# Fitting a nanobody to an ankyrin repeat surface

How can one small binder cover exposed leucine, methionine and tyrosine side chains while also satisfying the charged residues nearby? Nonpolar surface favors burial, whereas a charge is costly to take out of water without a partner. This is the problem posed by a site on an ankyrin repeat domain-containing protein from Gammaproteobacteria.

Target sequence: MFFSDFNSTWLLLNKGADINAVNNNNMNALYTADTSKARMLIKSGININNKSKLGHTALYYAHLLNDRNMMSVLMDAGIEISHKEQKRYKRYAA

Starting nanobody: QVQLQESGGGLVQAGGSLRLSCAASGSLFSIYPYGWYRQAPGKQREFVAISVLGRIRYAGSVKGRFTISRDNAKNTVYLQMNSLEPEDTAVYYCNVDIDYDEYWGQGTQVTVSA

A model of the two together, with the target as the first chain:
Amino acid sequence: MFFSDFNSTWLLLNKGADINAVNNNNMNALYTADTSKARMLIKSGININNKSKLGHTALYYAHLLNDRNMMSVLMDAGIEISHKEQKRYKRYAA
Amino acid sequence: QVQLQESGGGLVQAGGSLRLSCAASGSLFSIYPYGWYRQAPGKQREFVAISVLGRIRYAGSVKGRFTISRDNAKNTVYLQMNSLEPEDTAVYYCNVDIDYDEYWGQGTQVTVSA
């Protein structure tokens, strides 16, 4: 059984789930969200700049998966872009 | 620091199968993103597959035929290649991305004859 729709995420938050809860790799729900869920989580105040055990935000993983829609969602929300990420984005955007 | 060793390449007839292995050294294997790329003679290196945080992405040309998997206990990444075609002939490279620094193996040759 899986919960992938907007209403399922909203129901979990309404049952007192901690929006900023993290797994064993220090990753919150933003790291596995699709774009619809990500927008909802961001609007609900999730820590967009959460860092994994490796020190990376969700943007790093979206880039590795070539998920341009998610990258746009995160960047529009003001996610921190590291110096190394800035270098990659300049190369990629050119 | 991280060393990658590919194996399992060789010569195979079209329609055949090969399993590539990539042994990785270092710590924190389970969180590192690992991928497979290939380079045919005279062509640019191209993406084949990536495994990161339980998610997998394939290049369209190999989807349904190739399967990436990981054995975290052995620090090894695999590429199962089925229904091989002559167009799959290339040197296959394992790579890992650690903080936007990419590390590559030496490559293993896969040759698919008609």

Residues are numbered sequentially along each chain, not by an antibody scheme, and CDR1 to CDR3 are the nanobody's binding loops. All structures and binding effects here are computed, not measured. Each mutant carries substitutions in the binder and is compared with the parent sequence, the best design up to that point.

## 1. What does leucine in place of Tyr100 do?

It is predicted to strengthen binding, and the mutant becomes the parent sequence. In CDR3, leucine keeps tyrosine's contacts with the target's Tyr60, Lys84, Glu85 and Arg88. A hydrogen bond to Glu85 disappears, as does the salt bridge from binder Asp97 to Arg88, while binder Asp99 settles against target His56. Nonpolar contact with the stems of the charged side chains may matter more here than the hydroxyl.

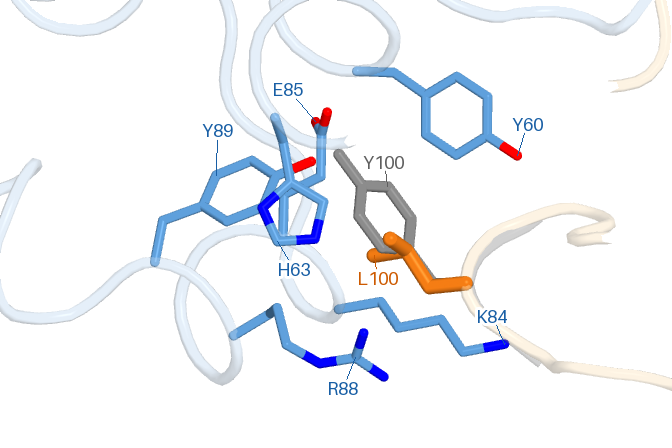
Leucine (orange) in place of Tyr100 (gray), with target residues including Tyr60, Lys84, Glu85 and Arg88 (blue). The close-ups each come from a single predicted structure, whose polar contacts are dashed; the text follows the consensus of the predictions, so the two can differ.

## 2. What about tyrosine in place of Leu53 and tryptophan in place of Asp97?

Predicted affinity decreases, so neither is kept. In CDR2, Tyr53 gains a hydrogen bond to target Tyr61 but loses leucine's contact with target Tyr31. In CDR3, Trp97 reaches the target's His63 and Arg88 but gives up aspartate's hydrogen bond to Tyr60. Backbone hydrogen bonds to target Lys84 and Arg88 also vanish, suggesting that the added bulk unsettles CDR3.

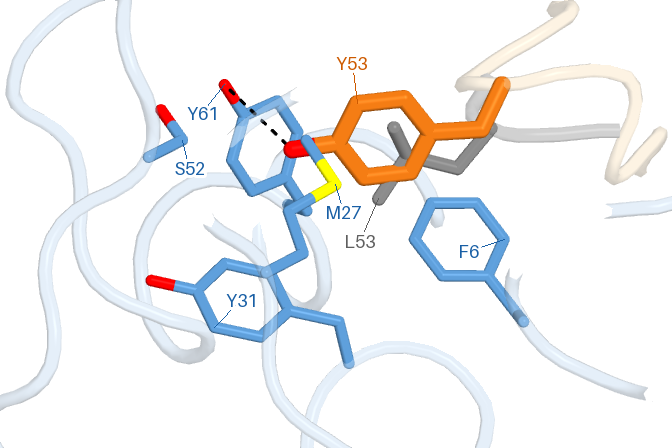
Tyrosine in place of Leu53, near target Met27, Tyr31 and Tyr61.

## 3. How do methionine in place of Pro33 and threonine in place of Asp99 fare?

They are predicted to weaken binding greatly and are dropped. In the parent sequence, Pro33 of CDR1 rests on target Leu64, while Asp99 meets target His56 and Lys84. The mutant cannot be placed reliably on the target, so its contacts offer no explanation.

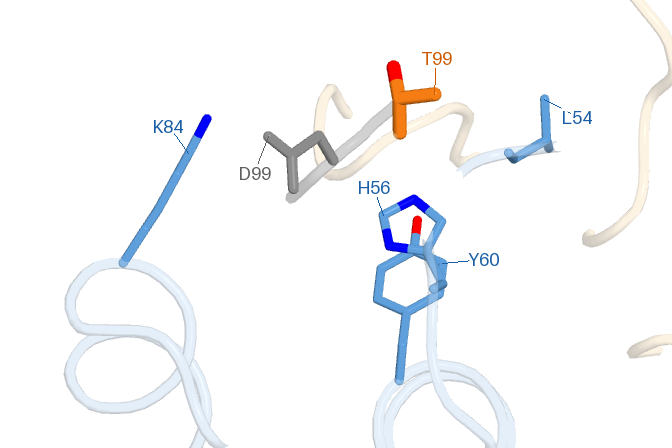
Threonine in place of Asp99, with target His56, Tyr60 and Lys84.

## 4. What happens with valine in place of Ile31?

Predicted affinity decreases, and isoleucine stays. This CDR1 side chain lies against the target's Asn25, Met27 and Leu54. Valine, one carbon smaller, no longer reaches Met27, a plausible cause of the loss. In CDR3, Asp97 regains its salt bridge to target Arg88, while Asp99 loses its packing against target His56.

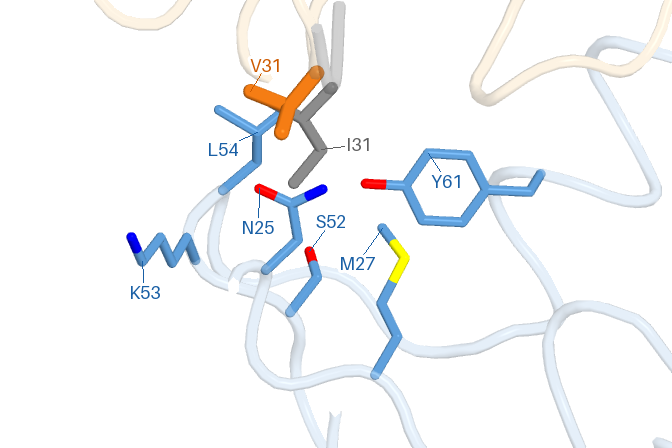
Valine in place of Ile31, beside target Asn25, Met27 and Leu54.

## 5. And with phenylalanine in place of Ile31?

This too is predicted to weaken binding and is set aside. No dependable bound structure emerges to compare with isoleucine's contacts. Since both a smaller and a larger side chain lose ground, the site probably selects for shape as well as nonpolar character.

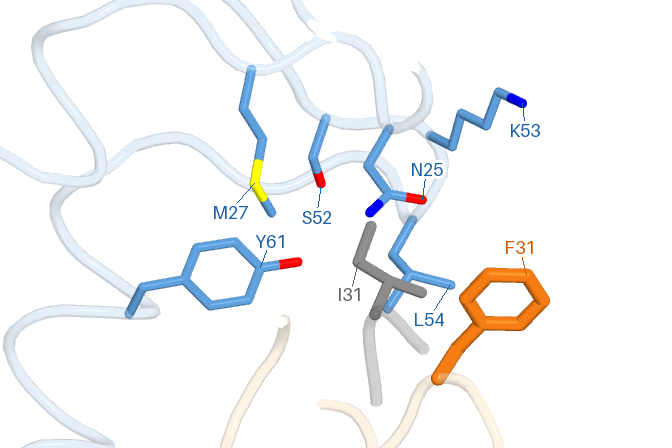
Phenylalanine in place of Ile31, with target Asn25, Met27 and Leu54.

## 6. What comes of glycine in place of Pro33 and proline in place of Leu53?

Predicted affinity increases greatly, and both enter the parent sequence. Gly33 only grazes target Leu64, while Pro53 keeps the target's Met27 and Tyr61 but not Tyr31. The gains appear nearby: binder Ile31 forms a backbone hydrogen bond to target Tyr61, and binder Val52 and Arg55 reach target Leu64 and Thr32, respectively. The loops may seat more closely, though neither substitution can be credited alone.

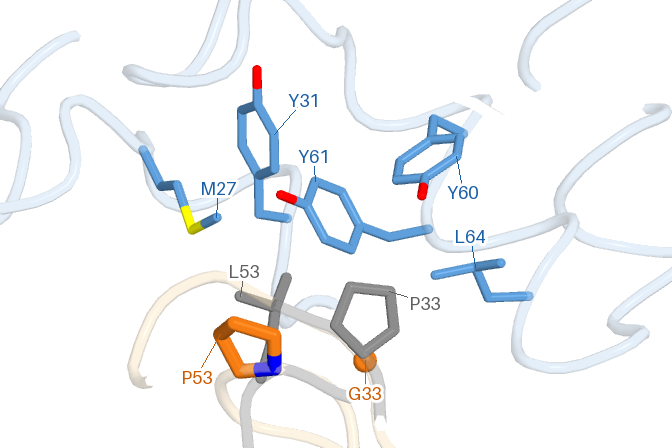
Glycine in place of Pro33 and proline in place of Leu53, near target Met27, Tyr61 and Leu64.

## 7. What do glutamine in place of Arg57 and glutamate in place of Asp99 do?

The pair is predicted to weaken binding sharply and is discarded. In the parent sequence, Arg57 of CDR2 hydrogen-bonds to the backbone of target Leu65, and Asp99 bonds to target His56 and pairs with Lys84. Changing side-chain reach could spoil these interactions, but the mutant's placement is too uncertain to tell.

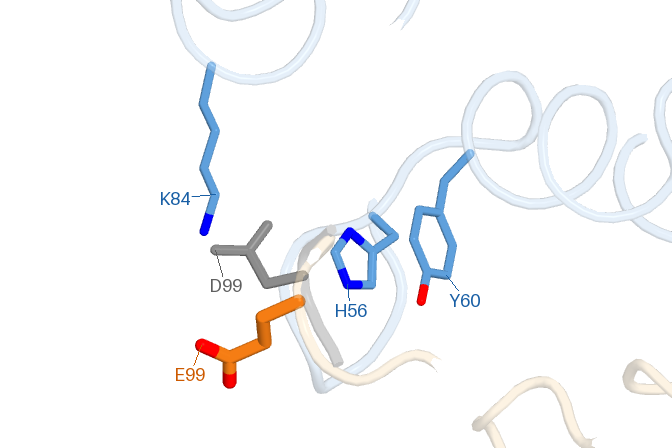
Glutamate in place of Asp99, with target His56, Tyr60 and Lys84.

## 8. How does isoleucine in place of Val52 fare?

Predicted affinity decreases steeply, so valine remains. Both side chains touch the target's Tyr61, Leu64 and Leu65. However, binder Arg55 loses its salt bridge to target Asp67, and binder Ile31 loses contact with target Lys53. An extra carbon in a snug spot may push neighboring residues out of position.

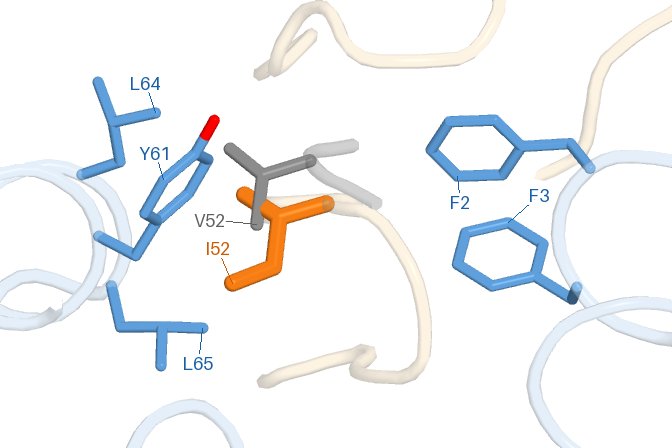
Isoleucine in place of Val52, beside target Tyr61, Leu64 and Leu65.

## 9. What about isoleucine in place of Arg57?

It is predicted to weaken binding and is not kept. Isoleucine still leans on target Leu65 but cannot donate arginine's hydrogen bond to that residue's backbone. That missing bond is the likely cost.

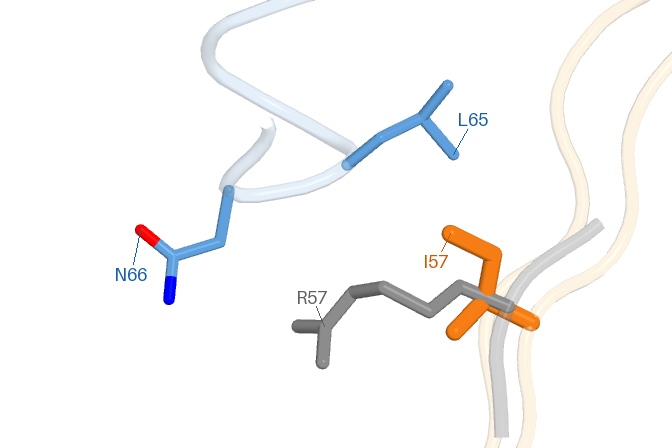
Isoleucine in place of Arg57, near target Leu65 and Asn66.

## 10. What follows from serine in place of Gly33 and leucine in place of Ile50?

Predicted affinity decreases, leaving the parent sequence unchanged. Leu50 in CDR2 retains contact with target Leu64 and Leu65, and Ser33 merely brushes target Tyr61 and Leu64. Yet backbone hydrogen bonds from binder Ile31 to target Tyr61 and from binder Asp99 to target Tyr60 are lost. Either substitution might be shifting the loops.

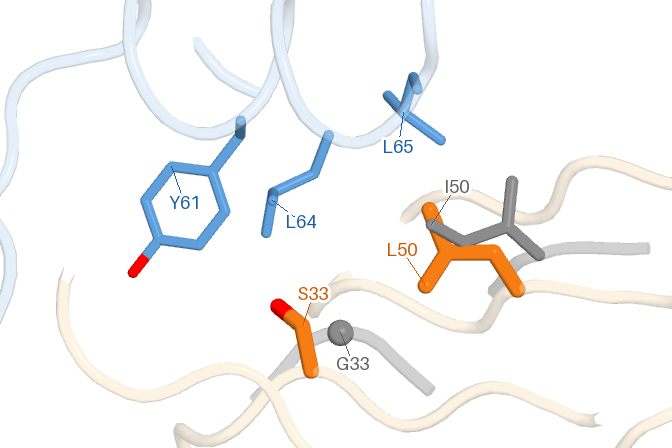
Serine in place of Gly33 and leucine in place of Ile50, with target Tyr61, Leu64 and Leu65.

## 11. What do leucine in place of Arg55 and phenylalanine in place of Leu100 do?

They are predicted to weaken binding greatly, and neither is retained. Leu55 keeps target Leu65 but loses Thr32 and the salt bridge to Asp67. Binder Arg57 takes over that bridge while losing its own bond to the Leu65 backbone. Phe100 adds contact with target His63 and Tyr89, but its backbone bond to Arg88 goes, along with binder Asp101's salt bridge to Lys84. The wider packing apparently fails to repay these polar losses.

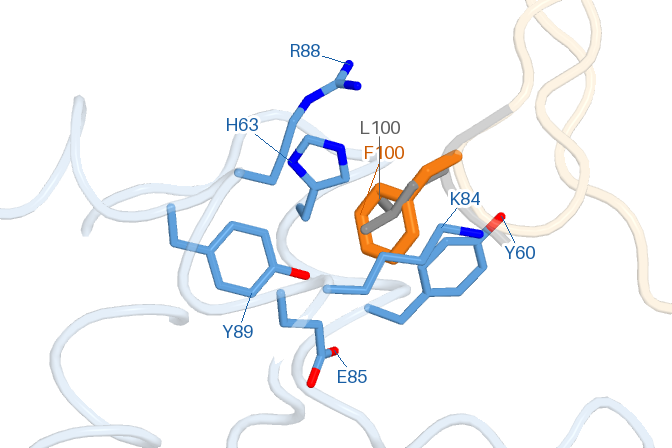
Phenylalanine in place of Leu100, among target Tyr60, His63, Lys84, Arg88 and Tyr89.

## 12. What happens with isoleucine in place of Val52 and leucine in place of Gly54?

Predicted affinity decreases sharply, and the parent sequence stands. The new leucine presses on target Thr32, which glycine scarcely meets, and binder Glu102 pairs with target Arg88. But binder Arg55 and Ile31 lose their bonds to target Asp67 and Tyr61, respectively. Ile52 keeps valine's partners, yet is already costly alone, so the leucine's own effect is unclear.

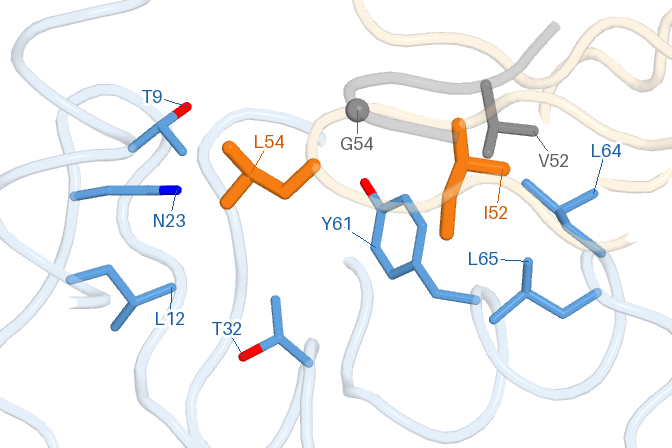
Isoleucine in place of Val52 and leucine in place of Gly54, near target Thr32, Tyr61 and Leu65.

## 13. How about glutamine in place of Gly33 and glutamate in place of Asp97?

This mutant is predicted to weaken binding greatly and is dropped. In the parent sequence, Asp97 hydrogen-bonds to target Tyr60, and both positions lie near target Leu64. Longer side chains may crowd this area, though there is no trustworthy model of the complex to confirm it.

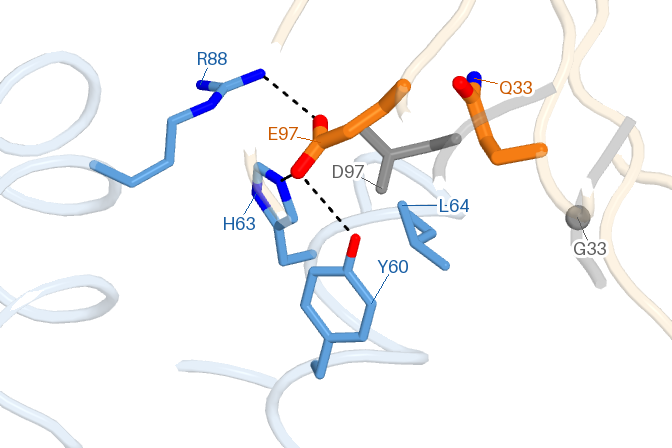
Glutamine in place of Gly33 and glutamate in place of Asp97, with target Tyr60, His63 and Leu64.

## 14. What comes of methionine in place of Leu28 and arginine in place of Tyr32?

Predicted affinity increases, and both CDR1 substitutions join the parent sequence. Met28 lies against target Leu54, which Leu28 hardly reaches, and Arg32 preserves tyrosine's contact with the same residue. Fuller cover of Leu54 by the flexible methionine could explain the gain, but the two effects are not separated.

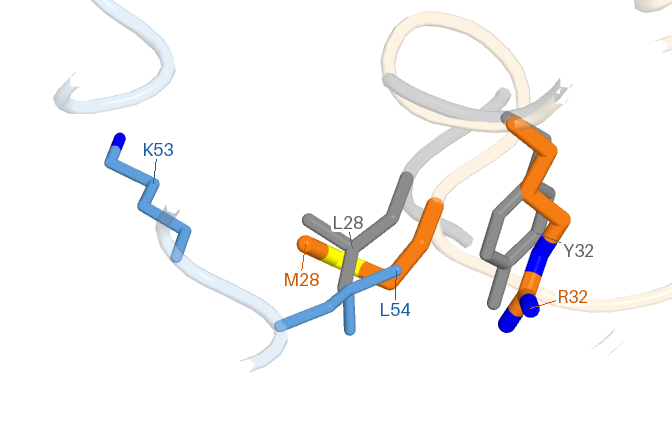
Methionine in place of Leu28 and arginine in place of Tyr32, beside target Lys53 and Leu54.

## 15. What does phenylalanine in place of both Pro53 and Leu100 do?

Predicted affinity decreases greatly, so the parent sequence is kept. Its Pro53 fits against target Met27 and Tyr61, and its Leu100 against target Tyr60 and the helix bearing Lys84 and Arg88. The rings may be too bulky, but the mutant has no reliable bound arrangement to inspect.

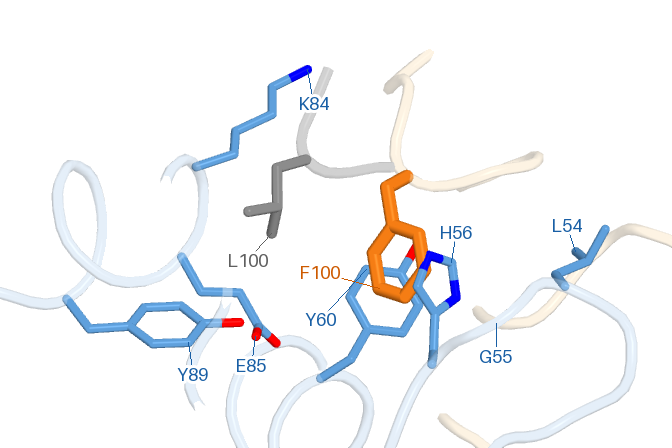
Phenylalanine in place of Leu100, overlaid on the parent sequence's pose, with target Tyr60, Lys84, Glu85 and Tyr89.

## 16. What happens with lysine in place of Asp99?

It is predicted to weaken binding severely, and aspartate stays. Aspartate hydrogen-bonds to target His56 and makes a backbone bond to Lys84, whereas lysine finds no lasting partner. Binder Asp97 and Leu100 also lose contact with target Leu64 and Tyr60, respectively. Repulsion from Lys84 plausibly displaces the loop.

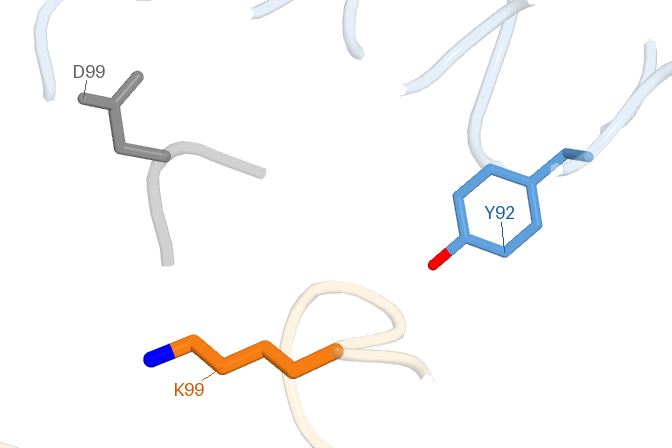
Lysine in place of Asp99, with the parent binder overlaid on the mutant's pose and target Tyr92 drawn.

## What does this target want from a binder?

The best design is mutant 14, with predicted affinity far above that of the start. It carries Met28, Arg32, Gly33, Pro53 and Leu100.

Final sequence: QVQLQESGGGLVQAGGSLRLSCAASGSMFSIRGYGWYRQAPGKQREFVAISVPGRIRYAGSVKGRFTISRDNAKNTVYLQMNSLEPEDTAVYYCNVDIDLDEYWGQGTQVTVSA

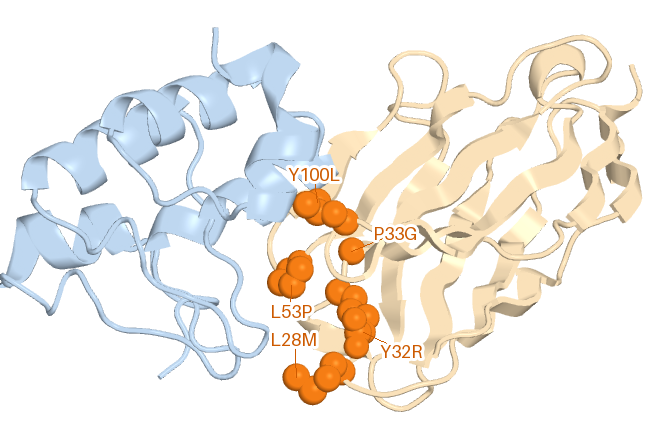
The whole final complex, with the target pale blue, the binder pale orange and side chains that differ from the start as orange spheres.

The predictions favor closely fitted nonpolar side chains. The binder's Ile31 and Met28 cover target Leu54, its Ile50 and Val52 cover target Leu64 and Leu65, and its Leu100 lies between target Tyr60 and the charged helix. Gly33 with Pro53, and Met28 with Arg32, are favored as pairs.

Around this packing, they favor keeping the binder's polar links: Arg55 to target Asp67, Arg57 to the target's Leu65 backbone, and Asp97, Asp99 and Asp101 to target Tyr60, His56 and Lys84, respectively.

They disfavor valine or phenylalanine at binder position 31, isoleucine at 52 or 57, and lysine at 99. Larger residues at 33 and 97 and aromatic rings at 53 also look unpromising, as does phenylalanine at 100, though that evidence comes only from paired substitutions. On this surface, added contact tends not to raise predicted affinity when it comes at the expense of the surrounding hydrogen bonds and salt bridges.